# Design review: a minibinder against Psychroflexus cysteine dioxygenase

Target, cysteine dioxygenase from Psychroflexus: MKQITSLNQLLEELPKCEGNDYVQIAKNMDISPEDLSAYAHFSDQTYTRNCIMRTQNFELLLLCWNKGQKTSIHSHDGEECWVYLAEGKLREKRFKESADSIEKIDDTKMSQSRLSYMNDHMGYHSLENIADDKSMSLHLYVSPIDECKVYDEEEKMFKDKNLKYYSYEGKILDN

Starting binder, 63 residues: MSILLTAEEVEALSREEFAEYMRERKEANAETIKNFGLTPAEAFYFFFSSSEREQYLKYYPER

In silico complex, binder last:
Amino acid sequence: MKQITSLNQLLEELPKCEGNDYVQIAKNMDISPEDLSAYAHFSDQTYTRNCIMRTQNFELLLLCWNKGQKTSIHSHDGEECWVYLAEGKLREKRFKESADSIEKIDDTKMSQSRLSYMNDHMGYHSLENIADDKSMSLHLYVSPIDECKVYDEEEKMFKDKNLKYYSYEGKILDN
Amino acid sequence: MSILLTAEEVEALSREEFAEYMRERKEANAETIKNFGLTPAEAFYFFFSSSEREQYLKYYPER
């Protein structure tokens, strides 16, 4: 499998994928942050989810992070999830749920061009921008994910959350 | 798969306990690893935690 070195090339190849083809795309990505500029929308309120392409079979998002922004601890209601760090530095923590608590099982730092994989057997995770400036990550979900379970720190329990996009195909959405 | 362990719990496993644990971890993802066509090195990287990988190298330092 040849490397995927541009966003245009990625967008040509993803719609061709069937079954287990997505892993070959994911592990061969080497995409510069300059290619992502049309989708790179940042907010001072929270990290943003910017949908680049969505079909019935997959969802490709660019997440954009100002310094210190982080996700909640959450599930992926999906079987195949790839995270590619296009720019910056992210800290990924992974967790398991015990009878009445949540326990950290992994804590790693992702450098630029690093790839991480997750499925339902691997627990929950959170991501945090630990760079001194902005970070950007590509998230490939093999089946779109419209809701997930999110850990509520105050109530000490997981709750269902509907996921929303900040932008779609480059255009910032109202609301 | 009911037994994802913390870093401290992984570190505390004996060699024999660790081998059984890693067998179960591998088994939980075996079909996906096979279907993805991953090399052993890729599977080791993508499906195991940093503490699991670190403990593996401690018990099996050569190759």

The site combined a hydrophobic patch around target V23, W82, L115 and Y117 with strands carrying K96, I105 and D106. Binder F36, F46 and F47 lay against the patch, while the binder's N-terminal loop followed the strands. Binder E9 and E42 formed salt bridges with target K96 and K27, respectively.

All structures and effects on binding here were computed, not measured. Each trial was built on, and compared with, the best design so far, called the incumbent.

## Trial 1

With L to M at position 38 and S to T at position 50, affinity was estimated to be lower than that of the starting design, which stayed the incumbent. Binder loop residue M38 reached target V23 and W82, where leucine had only grazed V23, and T50 preserved serine's hydrogen bonds to target D106. However, binder F36 lost its contacts with target N20 and Q24, which may have outweighed the gain.

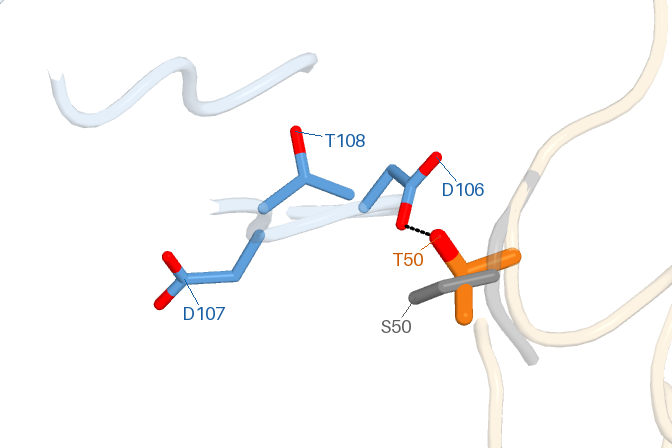
S to T at position 50 near target D106, D107 and T108, with the old side chain gray, the new one orange and target residues blue. Each close-up shows one of several predicted models, with close polar atoms joined by dashes; the text follows the consensus of the predictions, so the two can differ.

## Trial 2

L to K at position 5, A to P at position 7 and T to S at position 32 appeared to enhance modeled binding, and all were carried forward. Binder K5 remained peripheral, but P7, in helix 1, settled its ring against target I105, which alanine had hardly reached. In helix 2, S32 made a hydrogen bond to target E80 that threonine had not. Binder F36 also gained target V142. No single substitution could be credited.

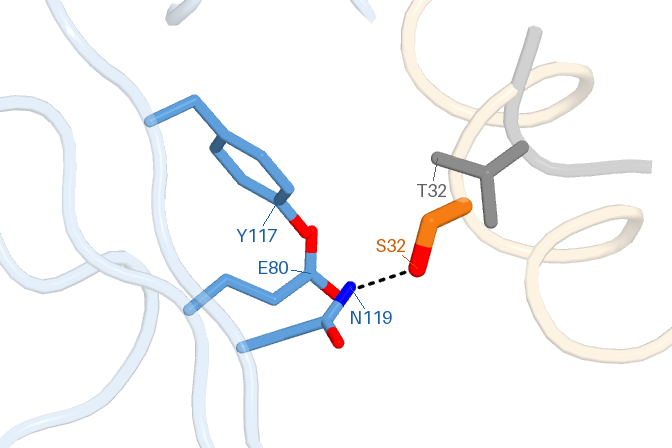
T to S at position 32 beside target E80, Y117 and N119.

## Trial 3

A variant with K to S at position 5 and F to M at position 46 was expected to bind more weakly than the incumbent. Position 5 stayed marginal. In binder helix 3, M46 retained target W82 and Y117 but lost L115, suggesting that a flexible chain covered this patch less well than a broad ring. Binder S32 also lost its bond to target E80.

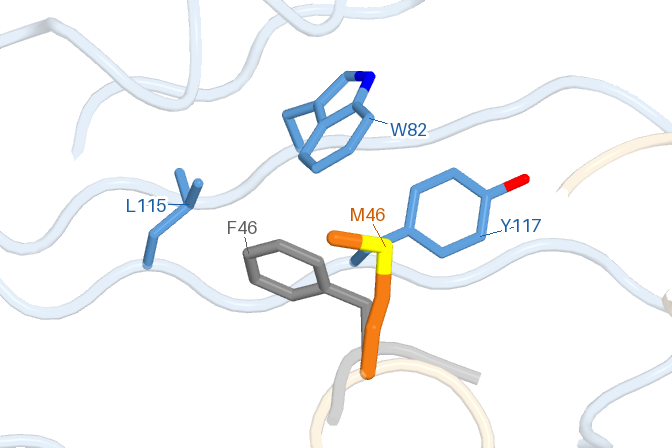
F to M at position 46 against target W82, L115 and Y117.

## Trial 4

With F to D at position 36, E to R at position 42 and F to W at position 47, estimated affinity fell far below the incumbent's. The binder could not be placed reliably, so any explanation rested on the old contacts. Aspartate would put a charge against hydrophobic target residues and acidic E80, arginine would face target K27 with like charge, and tryptophan might crowd target Y117.

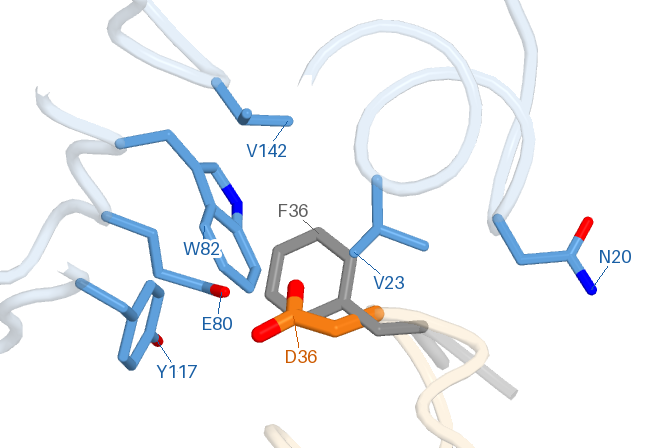
F to D at position 36, overlaid on the earlier pose, among target N20, V23, E80, W82, Y117 and V142.

## Trial 5

L to Q at position 38 and S to P at position 50 appeared to impair predicted binding. Polar binder Q38 gave up leucine's contact with target V23. P50, in binder helix 4, still touched target D106 but no longer hydrogen-bonded to it, as proline has neither a backbone NH nor a hydroxyl. Either loss could have mattered.

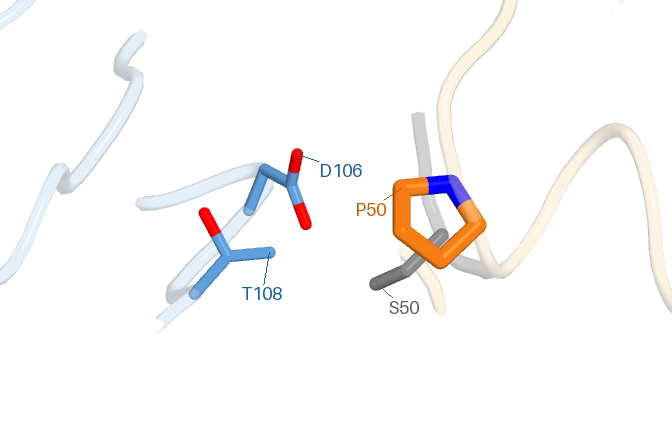
S to P at position 50 near target D106 and T108.

## Trial 6

With P to A at position 7 and S to Q at position 32, the binder was expected to hold about as tightly as the incumbent, which was retained. Binder A7 drew away from target I105 and Q32 lost the hydrogen bond to target E80, while F36 regained a backbone bond to target Q24. Neither lost contact looked essential in this design.

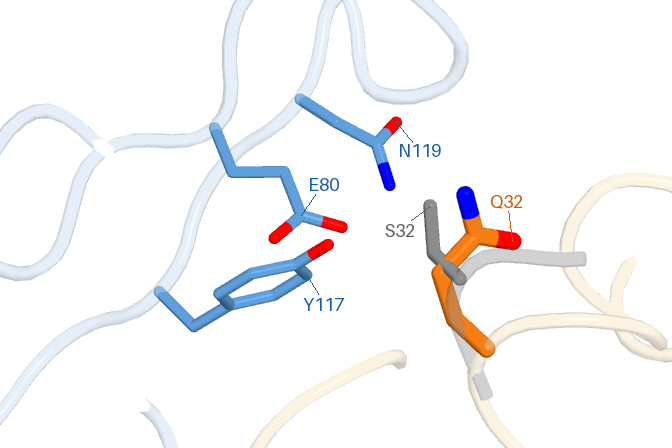
S to Q at position 32 near target E80, Y117 and N119.

## Trial 7

Affinity with R to S at position 25 and Y to N at position 45 was estimated to be lower than the incumbent's. Neither new residue stayed in contact with the target. Binder R25 had only brushed target H121, whereas Y45 had hydrogen-bonded to target R114, so asparagine's shorter reach was the likelier cause.

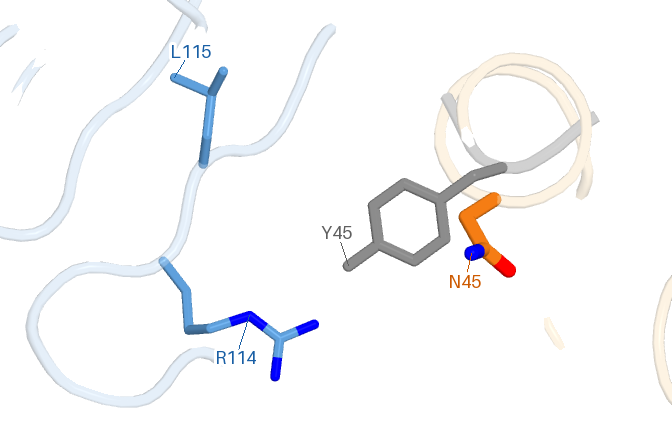
Y to N at position 45 near target R114 and L115.

## Trial 8

N to K at position 35 and S to T at position 50 appeared to strengthen modeled binding, and both joined the incumbent. At the end of binder helix 2, N35 had offered a backbone bond to target N20. The long, positive K35 instead formed a salt bridge with target E80 and a hydrogen bond to the backbone of V142, while binder F36 picked up a backbone bond to N20. T50 kept the bonds to target D106, as in trial 1, making lysine the more plausible, though unisolated, contributor.

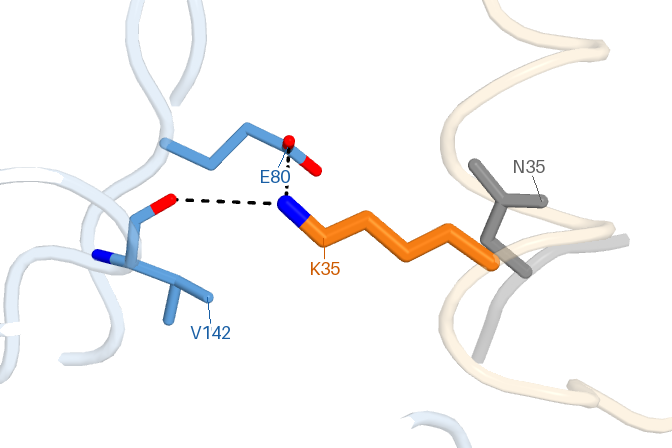
N to K at position 35 beside target E80 and V142.

## Trial 9

A variant with P to E at position 7, F to Y at position 36 and F to K at position 46 was expected to bind far more weakly than the incumbent. Binder E7 left target I105. Y36 hydrogen-bonded to target E80 but lost Y22 and V142, and binder K35 lost its V142 bond too. K46 traded ring contacts with target W82, L115 and Y117 for a bond to the L115 backbone. The new polar contacts apparently did not repay the lost hydrophobic cover.

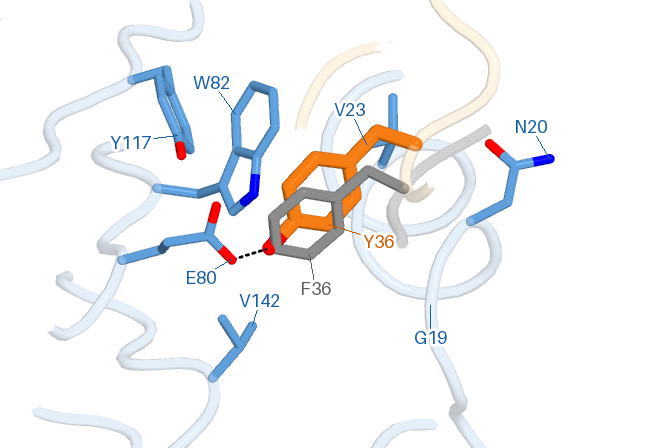
F to Y at position 36 among target G19, N20, V23, E80, W82, Y117 and V142.

## Trial 10

With T to I at position 6, F to I at position 47 and S to T at position 49, affinity was estimated to be higher than the incumbent's, and all were kept. Binder I6 rested against target E103, as threonine had. I47 retained target Y117, reached M122 and made a backbone hydrogen bond to R94. Loop residue T49 added target I105 to its D106 contact. These branched side chains may have fitted the surface more closely, though their contributions were not separated.

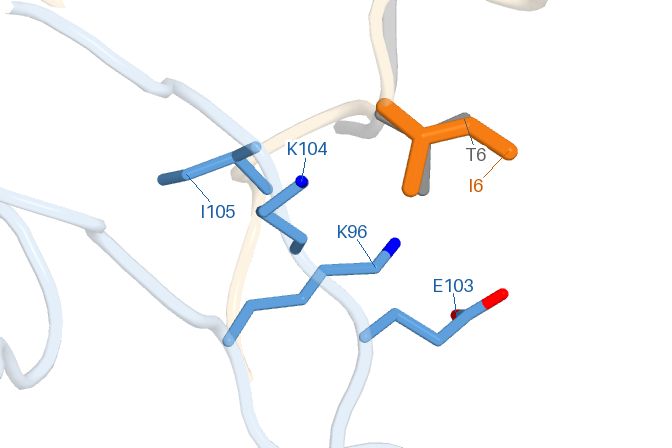
T to I at position 6 near target K96, E103, K104 and I105.

## Trial 11

K to N at position 35, F to L at position 36 and T to P at position 49 appeared to impair modeled binding severely, leaving no dependable binding mode. Asparagine had been workable at position 35 earlier, which pointed toward the other substitutions or the combination. Leucine would cover less of the target pocket between V23 and Y117, and proline might distort the binder loop beside target I105 and D106.

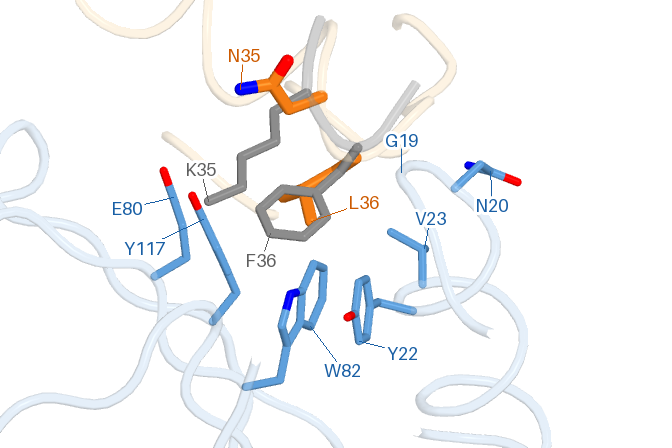
F to L at position 36 and K to N at position 35, overlaid on the earlier pose, near target G19, N20, Y22, V23, E80, W82 and Y117.

## Trial 12

With P to L at position 7, A to Q at position 28 and F to T at position 36, weaker binding than the incumbent's was expected. Binder Q28 gained contact with target H121, but L7 lost target I105. T36 hydrogen-bonded to target E80 while surrendering all of phenylalanine's hydrophobic contacts, and binder S32 lost its hydrogen bonds. The vacated pocket was probably the main cost.

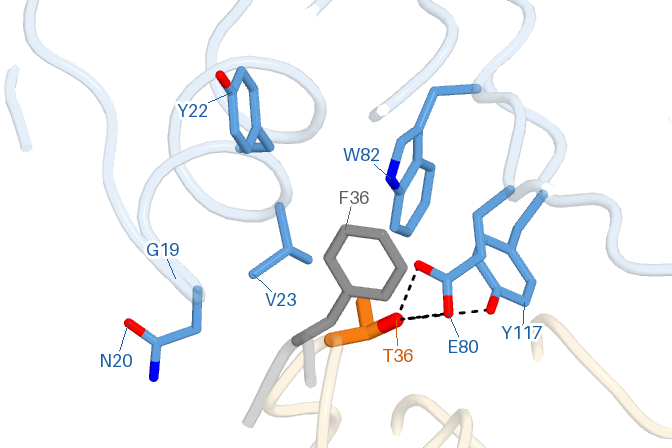
F to T at position 36 among target G19, N20, Y22, V23, E80, W82 and Y117.

## Trial 13

Estimated affinity with K to G at position 35 and E to K at position 42 was far below the incumbent's, and the binder's placement became uncertain. Glycine removed the side chain that had reached target E80 and V142, and may have loosened binder helix 2. Lysine at position 42 would turn the salt bridge with target K27 into repulsion.

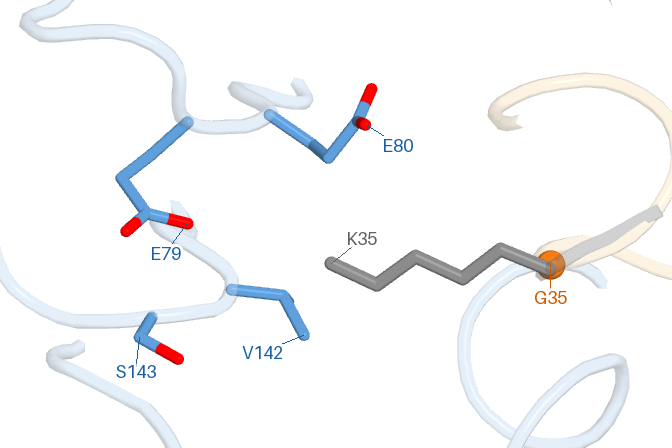
K to G at position 35, overlaid on the earlier pose, near target E79, E80, V142 and S143.

## Trial 14

L to I at position 4, K to Q at position 5 and E to Y at position 9 appeared to weaken predicted binding greatly. Binder L4 had rested against target K96, I105 and M122, whereas I4 shifted to target S101 through K104. Q5 made no lasting contact, Y9 lost the salt bridge with target K96, and binder P7 left target I105. The N-terminus seemed to have slid into a poorer position despite new backbone bonds.

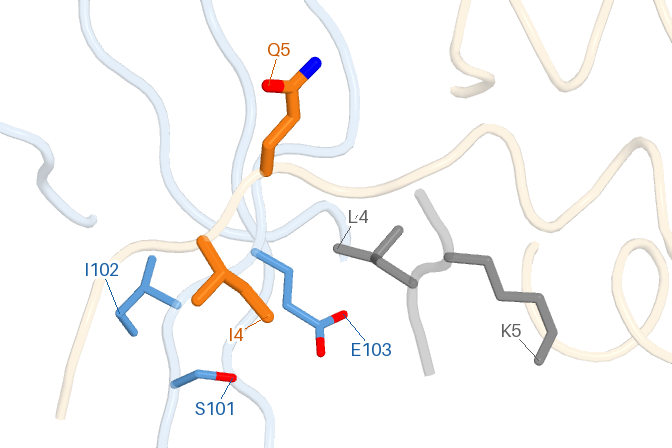
L to I at position 4 and K to Q at position 5, with the old binder overlaid on the new pose, near target S101, I102 and E103.

## Trial 15

A variant with L to V at position 4 and T to H at position 50 was expected to bind less tightly than the incumbent. The shorter binder V4 kept target I105, M122 and the backbone bond to K96, but no longer nestled against K96. H50 retained only the backbone bond to target D106, and binder I47 lost target M122. These small losses plausibly added up.

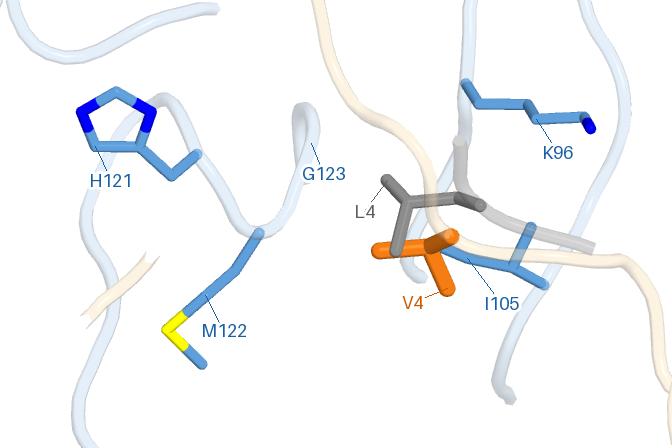
L to V at position 4 near target K96, I105, H121, M122 and G123.

## Trial 16

With K to A at position 35 and E to I at position 42, affinity was estimated to be far lower than the incumbent's, and no trustworthy complex emerged. Alanine could not reach target E80 or V142 as lysine had, and isoleucine could not form a salt bridge with target K27. Unlike trial 13, this variant introduced neither glycine nor a like charge, suggesting that losing the original interactions was damaging enough.

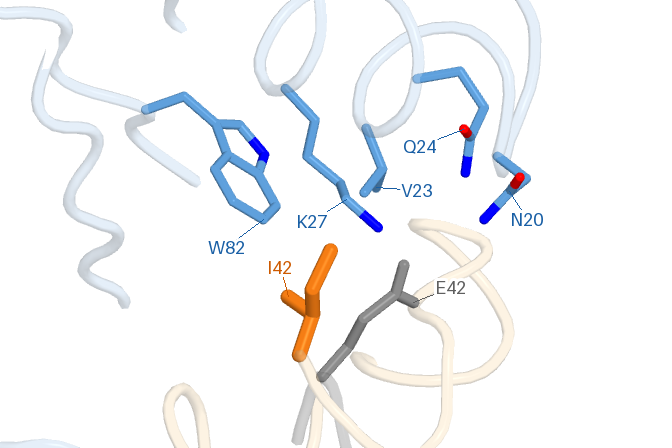
E to I at position 42, overlaid on the earlier pose, near target N20, V23, Q24, K27 and W82.

## What the predictions favored

The best design came from trial 10 and carried the substitutions from trials 2 and 8 as well. Its interface was modeled with confidence, and it was predicted to bind far better than the starting design.

Final binder: MSILKIPEEVEALSREEFAEYMRERKEANAESIKKFGLTPAEAFYFIFTTSEREQYLKYYPER

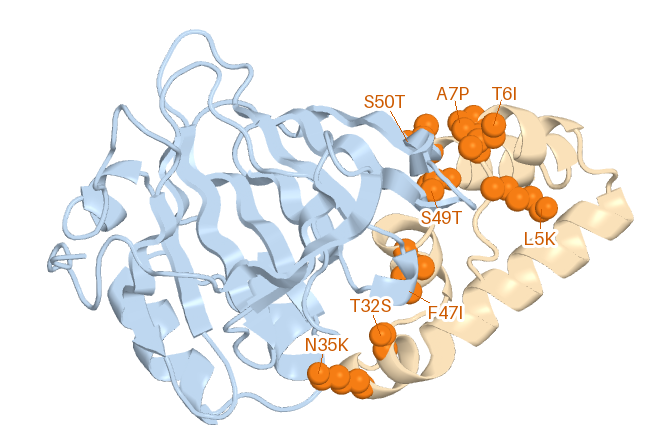
The final complex, with the target pale blue, the binder pale orange and side chains that differ from the start shown as orange spheres.

Every trial combined substitutions, so preferences at single positions remained inferences. At the center, the predictions favored phenylalanine at binder position 36, against target Y22, V23, W82, Y117 and V142, and at position 46, against target W82, L115 and Y117. Leucine at positions 4 and 38, isoleucine at 47 and threonine at 49 extended the nonpolar contact.

Around that core, they favored complementary polar groups on the binder: K35 toward target E80 and the V142 backbone, E42 opposite target K27, E9 opposite target K96, Y45 reaching target R114, and a small hydroxyl side chain at position 50 for target D106. Binder positions 7 and 32 looked more forgiving.

The predictions argued against smaller or more polar side chains at binder positions 36 and 46, proline at 49 or 50, and disturbing the N-terminal hold on target K96. They argued especially against giving up the acid at position 42, since every variant that did so, always alongside a change at 35 or 36, lost a well-defined predicted complex.